Biochemist: The target is basic phospholipase A2 10: SLLQFNKMIKFETRKSGVPFYAAYGCYCGWGGRRPKDPTDRCCFVHDCCYGKLTKCNTKWDIYSYSLKSGYITCGKGTWCKEQICECDRVAAECLRRSLNTYKNEYMFYPDSRCRGPPEYTC

The starting binder is a nanobody: QVQLVESGGGMVQPGGSLRLSCAASGFTVSDYVMSWVRRAPGKGPEWVSSILAEDGELLYADSVKGRFTISRDNAKNTLYLQMNSLKPEDTALYYCAKLSEGTINGPPDWGQGTQVTVSS

Backbone model:
Amino acid sequence: SLLQFNKMIKFETRKSGVPFYAAYGCYCGWGGRRPKDPTDRCCFVHDCCYGKLTKCNTKWDIYSYSLKSGYITCGKGTWCKEQICECDRVAAECLRRSLNTYKNEYMFYPDSRCRGPPEYTC
Amino acid sequence: QVQLVESGGGMVQPGGSLRLSCAASGFTVSDYVMSWVRRAPGKGPEWVSSILAEDGELLYADSVKGRFTISRDNAKNTLYLQMNSLKPEDTALYYCAKLSEGTINGPPDWGQGTQVTVSS
Repeated sequence: SLLQFNKMIKFETRKSGVPFYAAYGCYCGWGGRRPKDPTDRCCFVHDCCYGKLTKCNTKWDIYSYSLKSGYITCGKGTWCKEQICECDRVAAECLRRSLNTYKNEYMFYPDSRCRGPPEYTC
Repeated sequence: QVQLVESGGGMVQPGGSLRLSCAASGFTVSDYVMSWVRRAPGKGPEWVSSILAEDGELLYADSVKGRFTISRDNAKNTLYLQMNSLKPEDTALYYCAKLSEGTINGPPDWGQGTQVTVSS
């Protein structure tokens, strides 16, 4: 679920997913046309990951996971639960790797600035 | 039905204090992450402070830590920002924002803002 994803984000980045990633750039929180930076690209890929799971309840399905010394592990469950957890784990790790370019000025980025060709297909 | 009405802005000298209020209706403030965001002239939005729904954790931008205090009054359904030791760079339009608890739930709900001007 999105609450579990928020915990993964905080575990990896030490930033709570809300507010730090809920409205960041063009893809974090809601989609846009063009990622602004590496952090925003993590969110784009996460949106794509959820988008492949058309028969799953990606926002609210509760999966099994654990937070261990330095890493996230997805547990067993239904196919949907395992896939959603993998989407979330990969995104949280991506956000960790992208921290060095994170900009507070993108936290509440206006949708009007997310213009450009729709260049990114999943 | 969601409404956020900011008040308490004004003109103040450097070193002064102001208390901003955000009266909320159509939702319960303690159920959501609530934030203060400001816009200085010619600049984009700058996050100032948040209070988390889950545990009430208080978060501050580095530029305001130790000077600003976010709080909420659940009985009045109102969010506050106590601003002390104000500086000219704090001059901005201050907005109250309602965020969802998840990372994907649509855009924030915004108030219309209250102006804070810090000048001699």

Where do they meet?

Structural biologist: All structures and binding outcomes here come from computation, not measurement. Numbering runs sequentially along each chain, without an antibody scheme.

The binder's framework residues V37, P45, W47 and W110 gather around target F108. Binder V33, W47, S50, L59 and L99 cover the hydrophobic target loop from V18 to F20, while binder E57 forms a salt bridge with target K10. CDR3 reaches across to target L2, G29, W30, Y50 and K59.

Biochemist: What happens with L52F in CDR2 and S100R in CDR3?

Structural biologist: The pair is predicted to be strongly deleterious. Originally, binder L52 grazes target S16, V18 and P19, and binder S100 grazes V18. The candidate has no reliable pose, so its contacts cannot be read. Either larger side chain might crowd that loop. The start remains the running best.

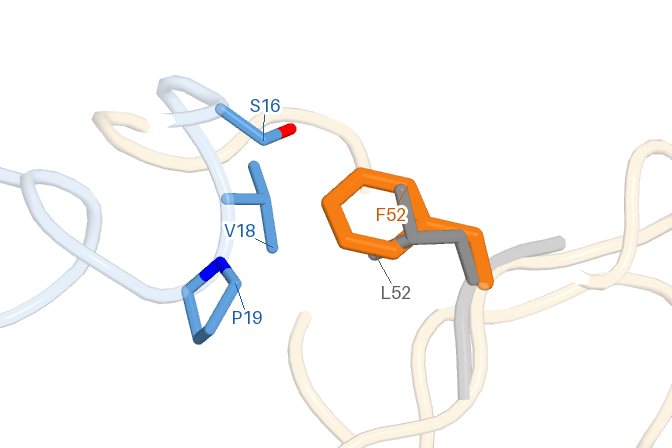
L52F laid onto the earlier pose near target S16, V18 and P19, with the old side chain gray, the new one orange and target residues blue. Dashes in these pictures mark polar contacts in a single prediction; the text goes by what most predictions agree on, which may be fewer bonds.

Biochemist: And S100D alone?

Structural biologist: It is predicted to be beneficial and becomes the running best. Aspartate, like serine, only skims target V18. Elsewhere, binder V33 gains target P19, while binder I104 and P108 lose target K59 and W30, respectively. These shifts do not clearly explain the gain.

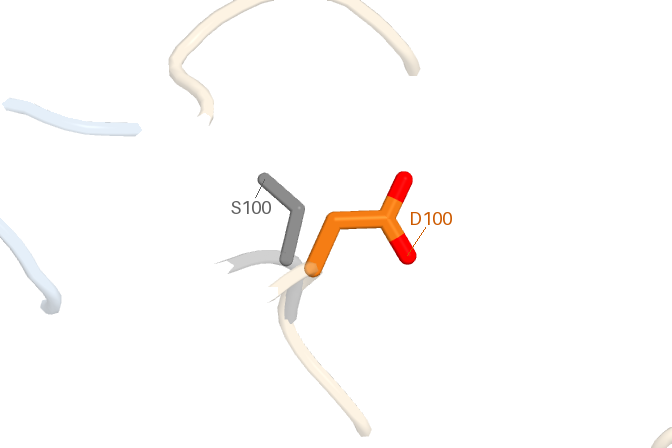
S100D, with no target residue near enough to draw.

Biochemist: What about adding G102A and N105Y in CDR3?

Structural biologist: Together they are predicted to be beneficial, and both carry forward. Binder position 102 makes only glancing contacts either way. At 105, asparagine rests against target K59, whereas tyrosine reaches target F5, C28, G29 and H46 and hydrogen-bonds to H46. A ring with a polar tip plausibly suits this pocket, though neither mutation can be credited alone.

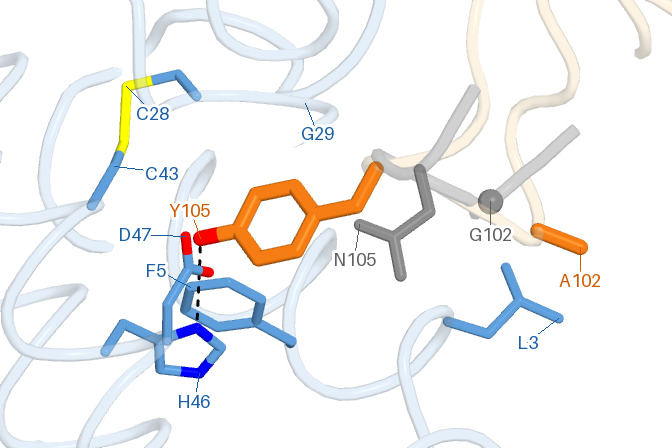
N105Y and G102A among target L3, F5, C28, G29, H46 and D47.

Biochemist: How does T103D fare?

Structural biologist: This mutation is predicted to be beneficial and joins the running best. Both threonine and aspartate lie against target W60, so no new contact accounts for it. Perhaps the position prefers a more polar side chain without a branch next to the backbone.

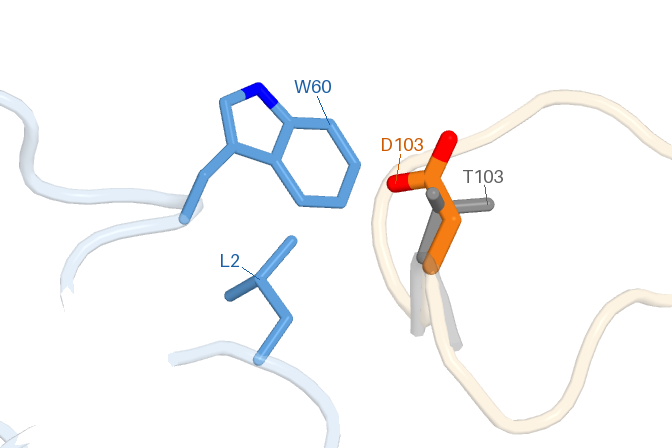
T103D beside target L2 and W60.

Biochemist: Does G106A change anything?

Structural biologist: It is predicted to be neutral, so glycine stays. Glycine brushes target W30, while alanine has no persistent target contact. Binder Y105 picks up target K59 without evident benefit.

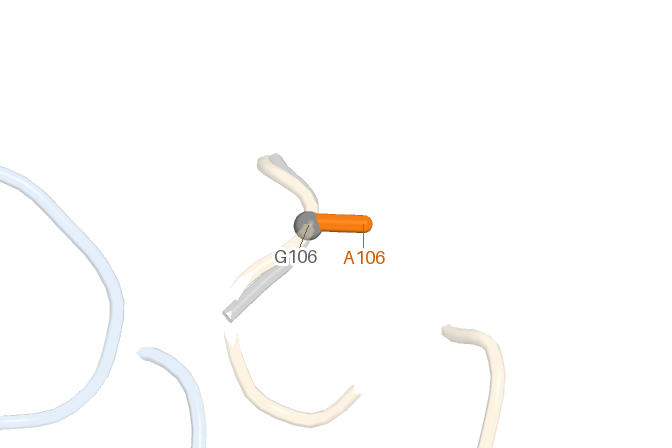
G106A, with no target residue within drawing range.

Biochemist: Back at 103, what does D103I do?

Structural biologist: Isoleucine is predicted to be deleterious, and aspartate is retained. Contact with target W60 survives, but binder A102 loses target L3. Binder Y105 gains target C28 while giving up target L2 and a hydrogen bond it makes to target D47 in the running best. A branched hydrophobic residue may therefore unsettle its neighbours in the loop.

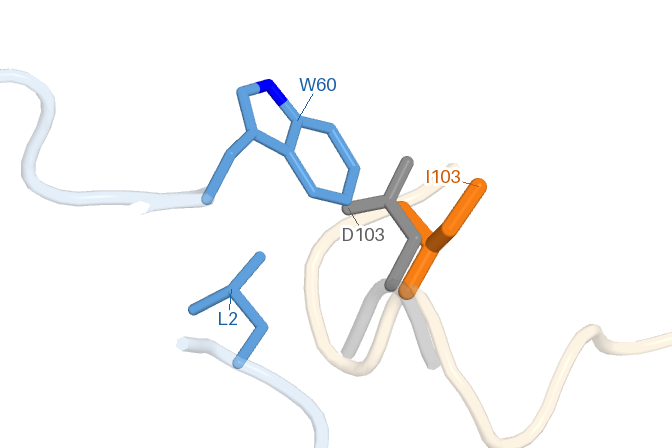
D103I beside target L2 and W60.

Biochemist: Suppose D103G comes with I104L?

Structural biologist: That candidate is predicted to be deleterious and is set aside. Glycine gives up target W60 and merely grazes target A22 and G29. Binder I104 nestles among target L2, G17, V18, Y21 and A22; leucine keeps L2 and A22 and trades the rest for target F5. Binder L99 gains target P19, but binder E101 loses its backbone hydrogen bond to target N6. A looser loop, a different shape at 104, or both could be responsible.

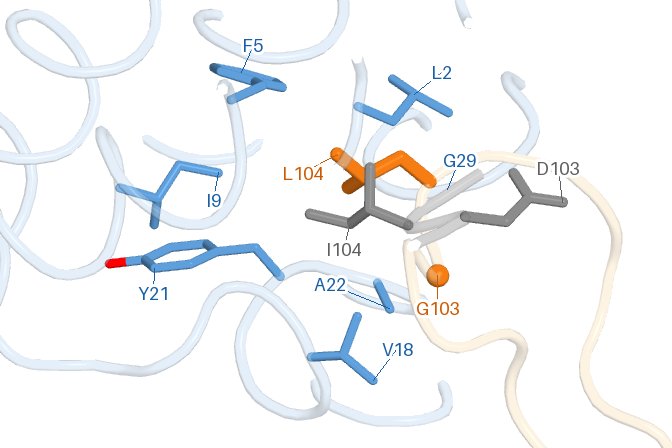
I104L and D103G near target L2, F5, V18, Y21, A22 and G29.

Biochemist: How about D100Y?

Structural biologist: The change is predicted to be neutral, leaving the running best as it is. Tyrosine skims target V18 just as aspartate does, and binder P108 loses target W30. Such different residues performing alike suggests that position 100 does not require a negative charge.

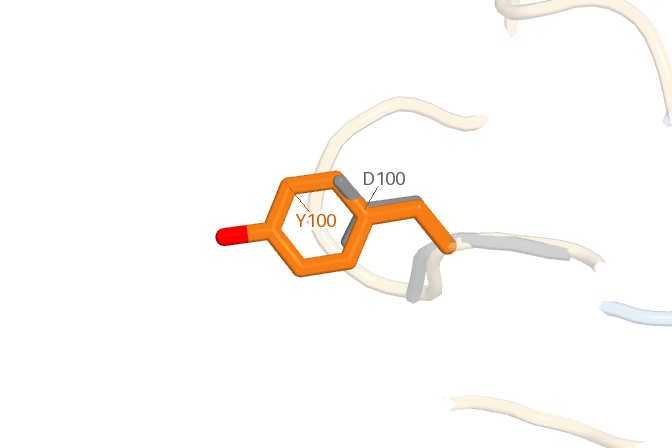
D100Y, with no target residue close enough to show.

Biochemist: What do I104Q and Y105S do together?

Structural biologist: They are predicted to be deleterious, and neither is kept. Of isoleucine's partners, glutamine retains only target V18. Serine loses tyrosine's packing against target L2, G29 and H46 and its hydrogen bonds to target H46 and D47, and just brushes target W30 and K59. Binder L99 gains target P19 and binder A102 gains target W60, apparently too little to offset the emptier pocket.

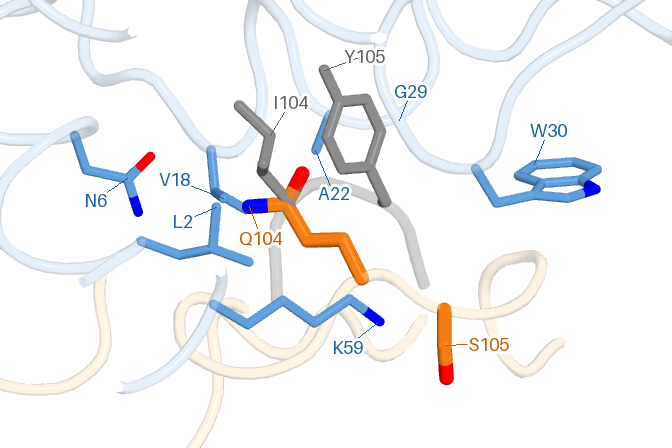
I104Q and Y105S, with the old binder laid onto the new pose, near target L2, V18, A22, G29, W30 and K59.

Biochemist: And L99W, at the beginning of CDR3?

Structural biologist: It is predicted to be strongly deleterious, so leucine stays. Leucine spans target V18 and F108, and tryptophan adds target P19 and A22. However, binder P45 loses target P110, binder L59 loses target P19, and binder E101 exchanges its backbone hydrogen bond to target N6 for another hydrogen bond to that residue. The bulky ring may wedge the surrounding surfaces apart even as it touches more itself.

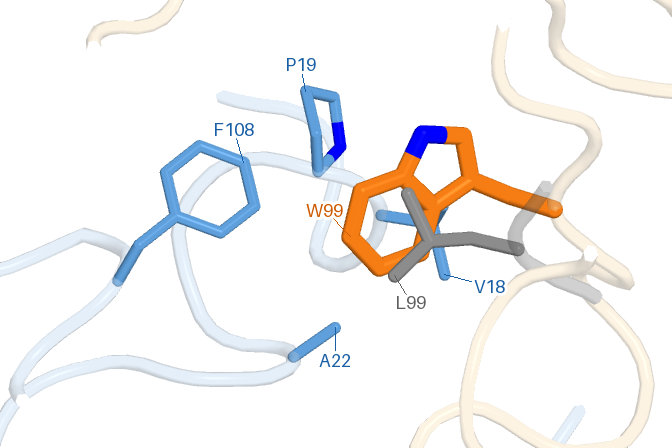
L99W among target V18, P19, A22 and F108.

Biochemist: What about S35M in CDR1 with E101T in CDR3?

Structural biologist: This pairing is predicted to be strongly deleterious and is dropped. Methionine presses against target F108, which serine scarcely reaches. Threonine lies against target L3 and N6, replacing glutamate's backbone hydrogen bond to N6. Meanwhile, binder P45, L59 and L99 lose target P110, P19 and F108, respectively. Crowding around F108 is one possibility, but the two effects cannot be separated.

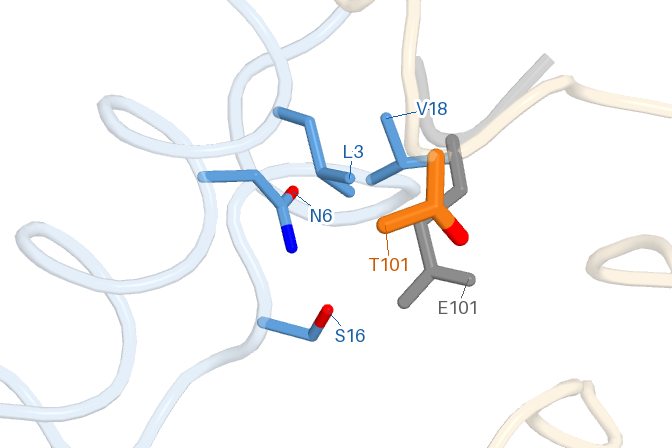
E101T near target L3, N6, S16 and V18.

Biochemist: How does G106Y compare with the running best?

Structural biologist: It is predicted to be neutral and is not adopted. Glycine's faint contact with target W30 disappears, tyrosine finds no lasting partner, and binder I104 loses target L2. As with alanine, the side chain probably points away from the target.

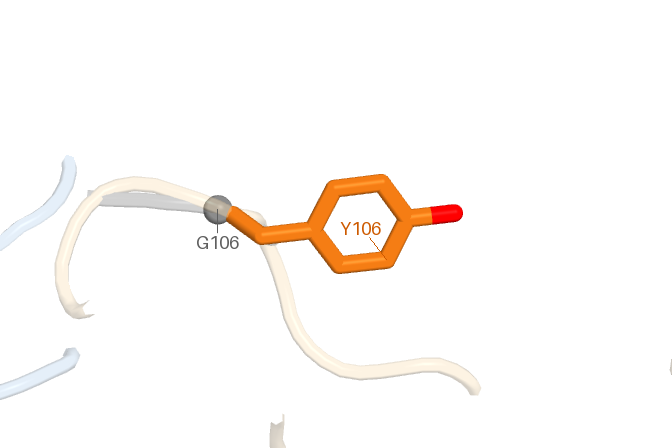
G106Y, with no target residue near enough to appear.

Biochemist: And L99V combined with D100Y?

Structural biologist: The combination is predicted to be strongly deleterious, so the running best stands. Valine keeps target V18 but loses target F108, while position 100 still only skims V18. Since D100Y alone is neutral, valine is the likelier cause, perhaps because it is too short to span the gap.

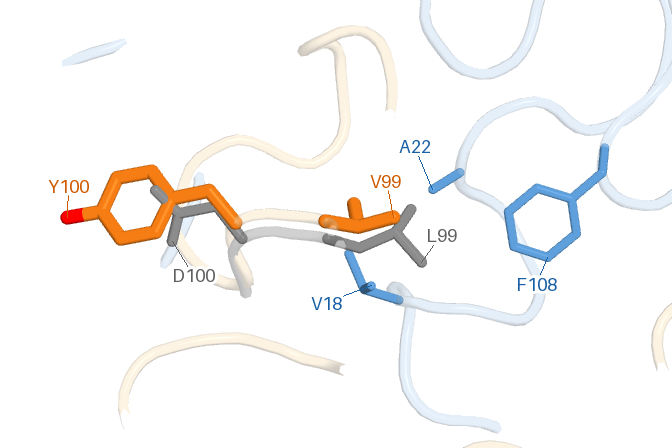
L99V and D100Y with target V18, A22 and F108.

Biochemist: What happens with L99Q and D103N?

Structural biologist: This candidate is predicted to be beneficial and becomes the running best. Glutamine preserves leucine's contacts with target V18 and F108, and asparagine preserves aspartate's with target W60. Target P19 gains binder V33 and loses binder L59, and binder P108 loses target W30. Both replacements are close in size to their predecessors, which may maintain the fit, but the contacts do not reveal which helps or why.

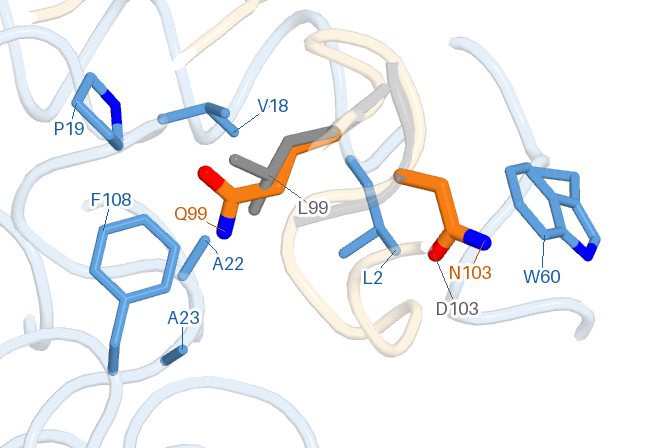
L99Q and D103N near target L2, V18, P19, A22, W60 and F108.

Biochemist: From there, how do I104Y and Y105F fare?

Structural biologist: The pair is predicted to be deleterious and is not carried forward. Tyrosine at 104 trades target G17 and V18 for F5, C28 and G29, and hydrogen-bonds to the backbone of target Y21 and G29. Phenylalanine at 105 keeps target L2, G29 and Y50 and adds K59, but without a hydroxyl it cannot hydrogen-bond to target H46 and D47. Binder Q99 gains target P19, while binder E101 loses its backbone bond to target N6. The new interactions seem not to repay those lost.

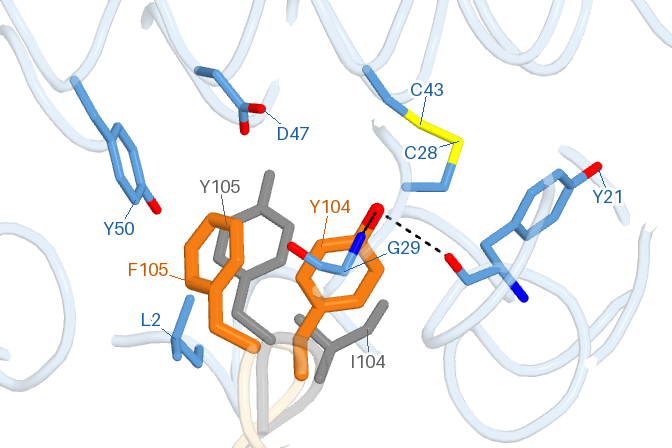
I104Y and Y105F among target L2, Y21, C28, G29, D47 and Y50.

Biochemist: What does I104P do?

Structural biologist: Proline is predicted to be deleterious, so isoleucine remains. It holds target L2, V18 and A22 but loses G17 and Y21. Binder P45, E101 and Y105 gain target F108, V18 and K59, respectively. Proline probably fills this hollow less well, and it may also constrain the loop.

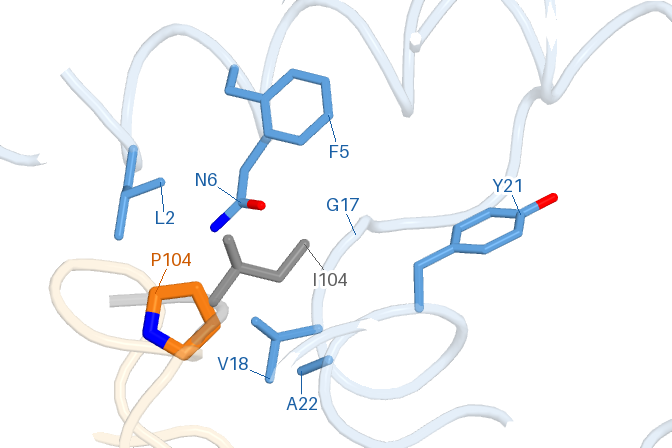
I104P near target L2, G17, V18, Y21 and A22.

Biochemist: Which design comes out best overall?

Structural biologist: The one carrying L99Q, S100D, G102A, T103N and N105Y relative to the start: QVQLVESGGGMVQPGGSLRLSCAASGFTVSDYVMSWVRRAPGKGPEWVSSILAEDGELLYADSVKGRFTISRDNAKNTLYLQMNSLKPEDTALYYCAKQDEANIYGPPDWGQGTQVTVSS

Together these mutations are predicted to be strongly beneficial, and the interface is modelled with confidence.

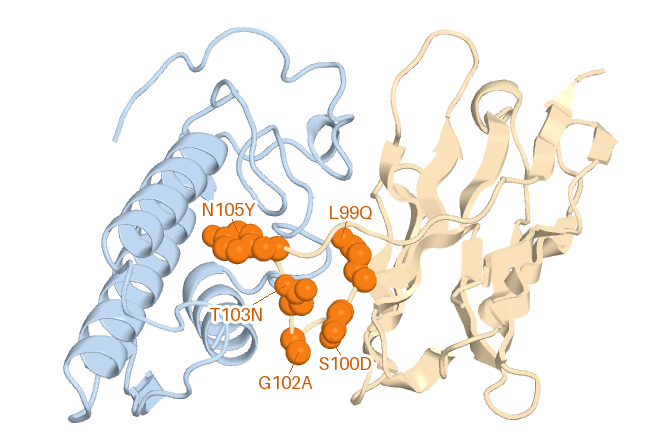
The final complex, with the target pale blue, the binder pale orange and side chains that differ from the start as orange spheres.

Biochemist: So what does this target want from a binder?

Structural biologist: The predictions favor a CDR3 with isoleucine at 104, fitted against target L2, G17, V18, Y21 and A22, and tyrosine at 105, hydrogen-bonding to target H46 and D47. They favor a compact polar residue at 103, aspartate or asparagine, beside target W60, and a medium-sized one at 99, leucine or glutamine, spanning target V18 and F108. Around these, the best design retains hydrophobic framework contacts with target F108 and the salt bridge from binder E57 to target K10.

Binder position 106 tolerates small or large residues, and 100 accepts aspartate or tyrosine. The predictions discourage tryptophan and probably valine at 99, isoleucine at 103 and proline at 104. Bulkier residues at 35 or 52, arginine at 100 and loss of the tyrosine at 105 also look unfavorable, though each appears only alongside another mutation. Extra contact at one position seems a poor trade when it displaces packing or hydrogen bonds nearby.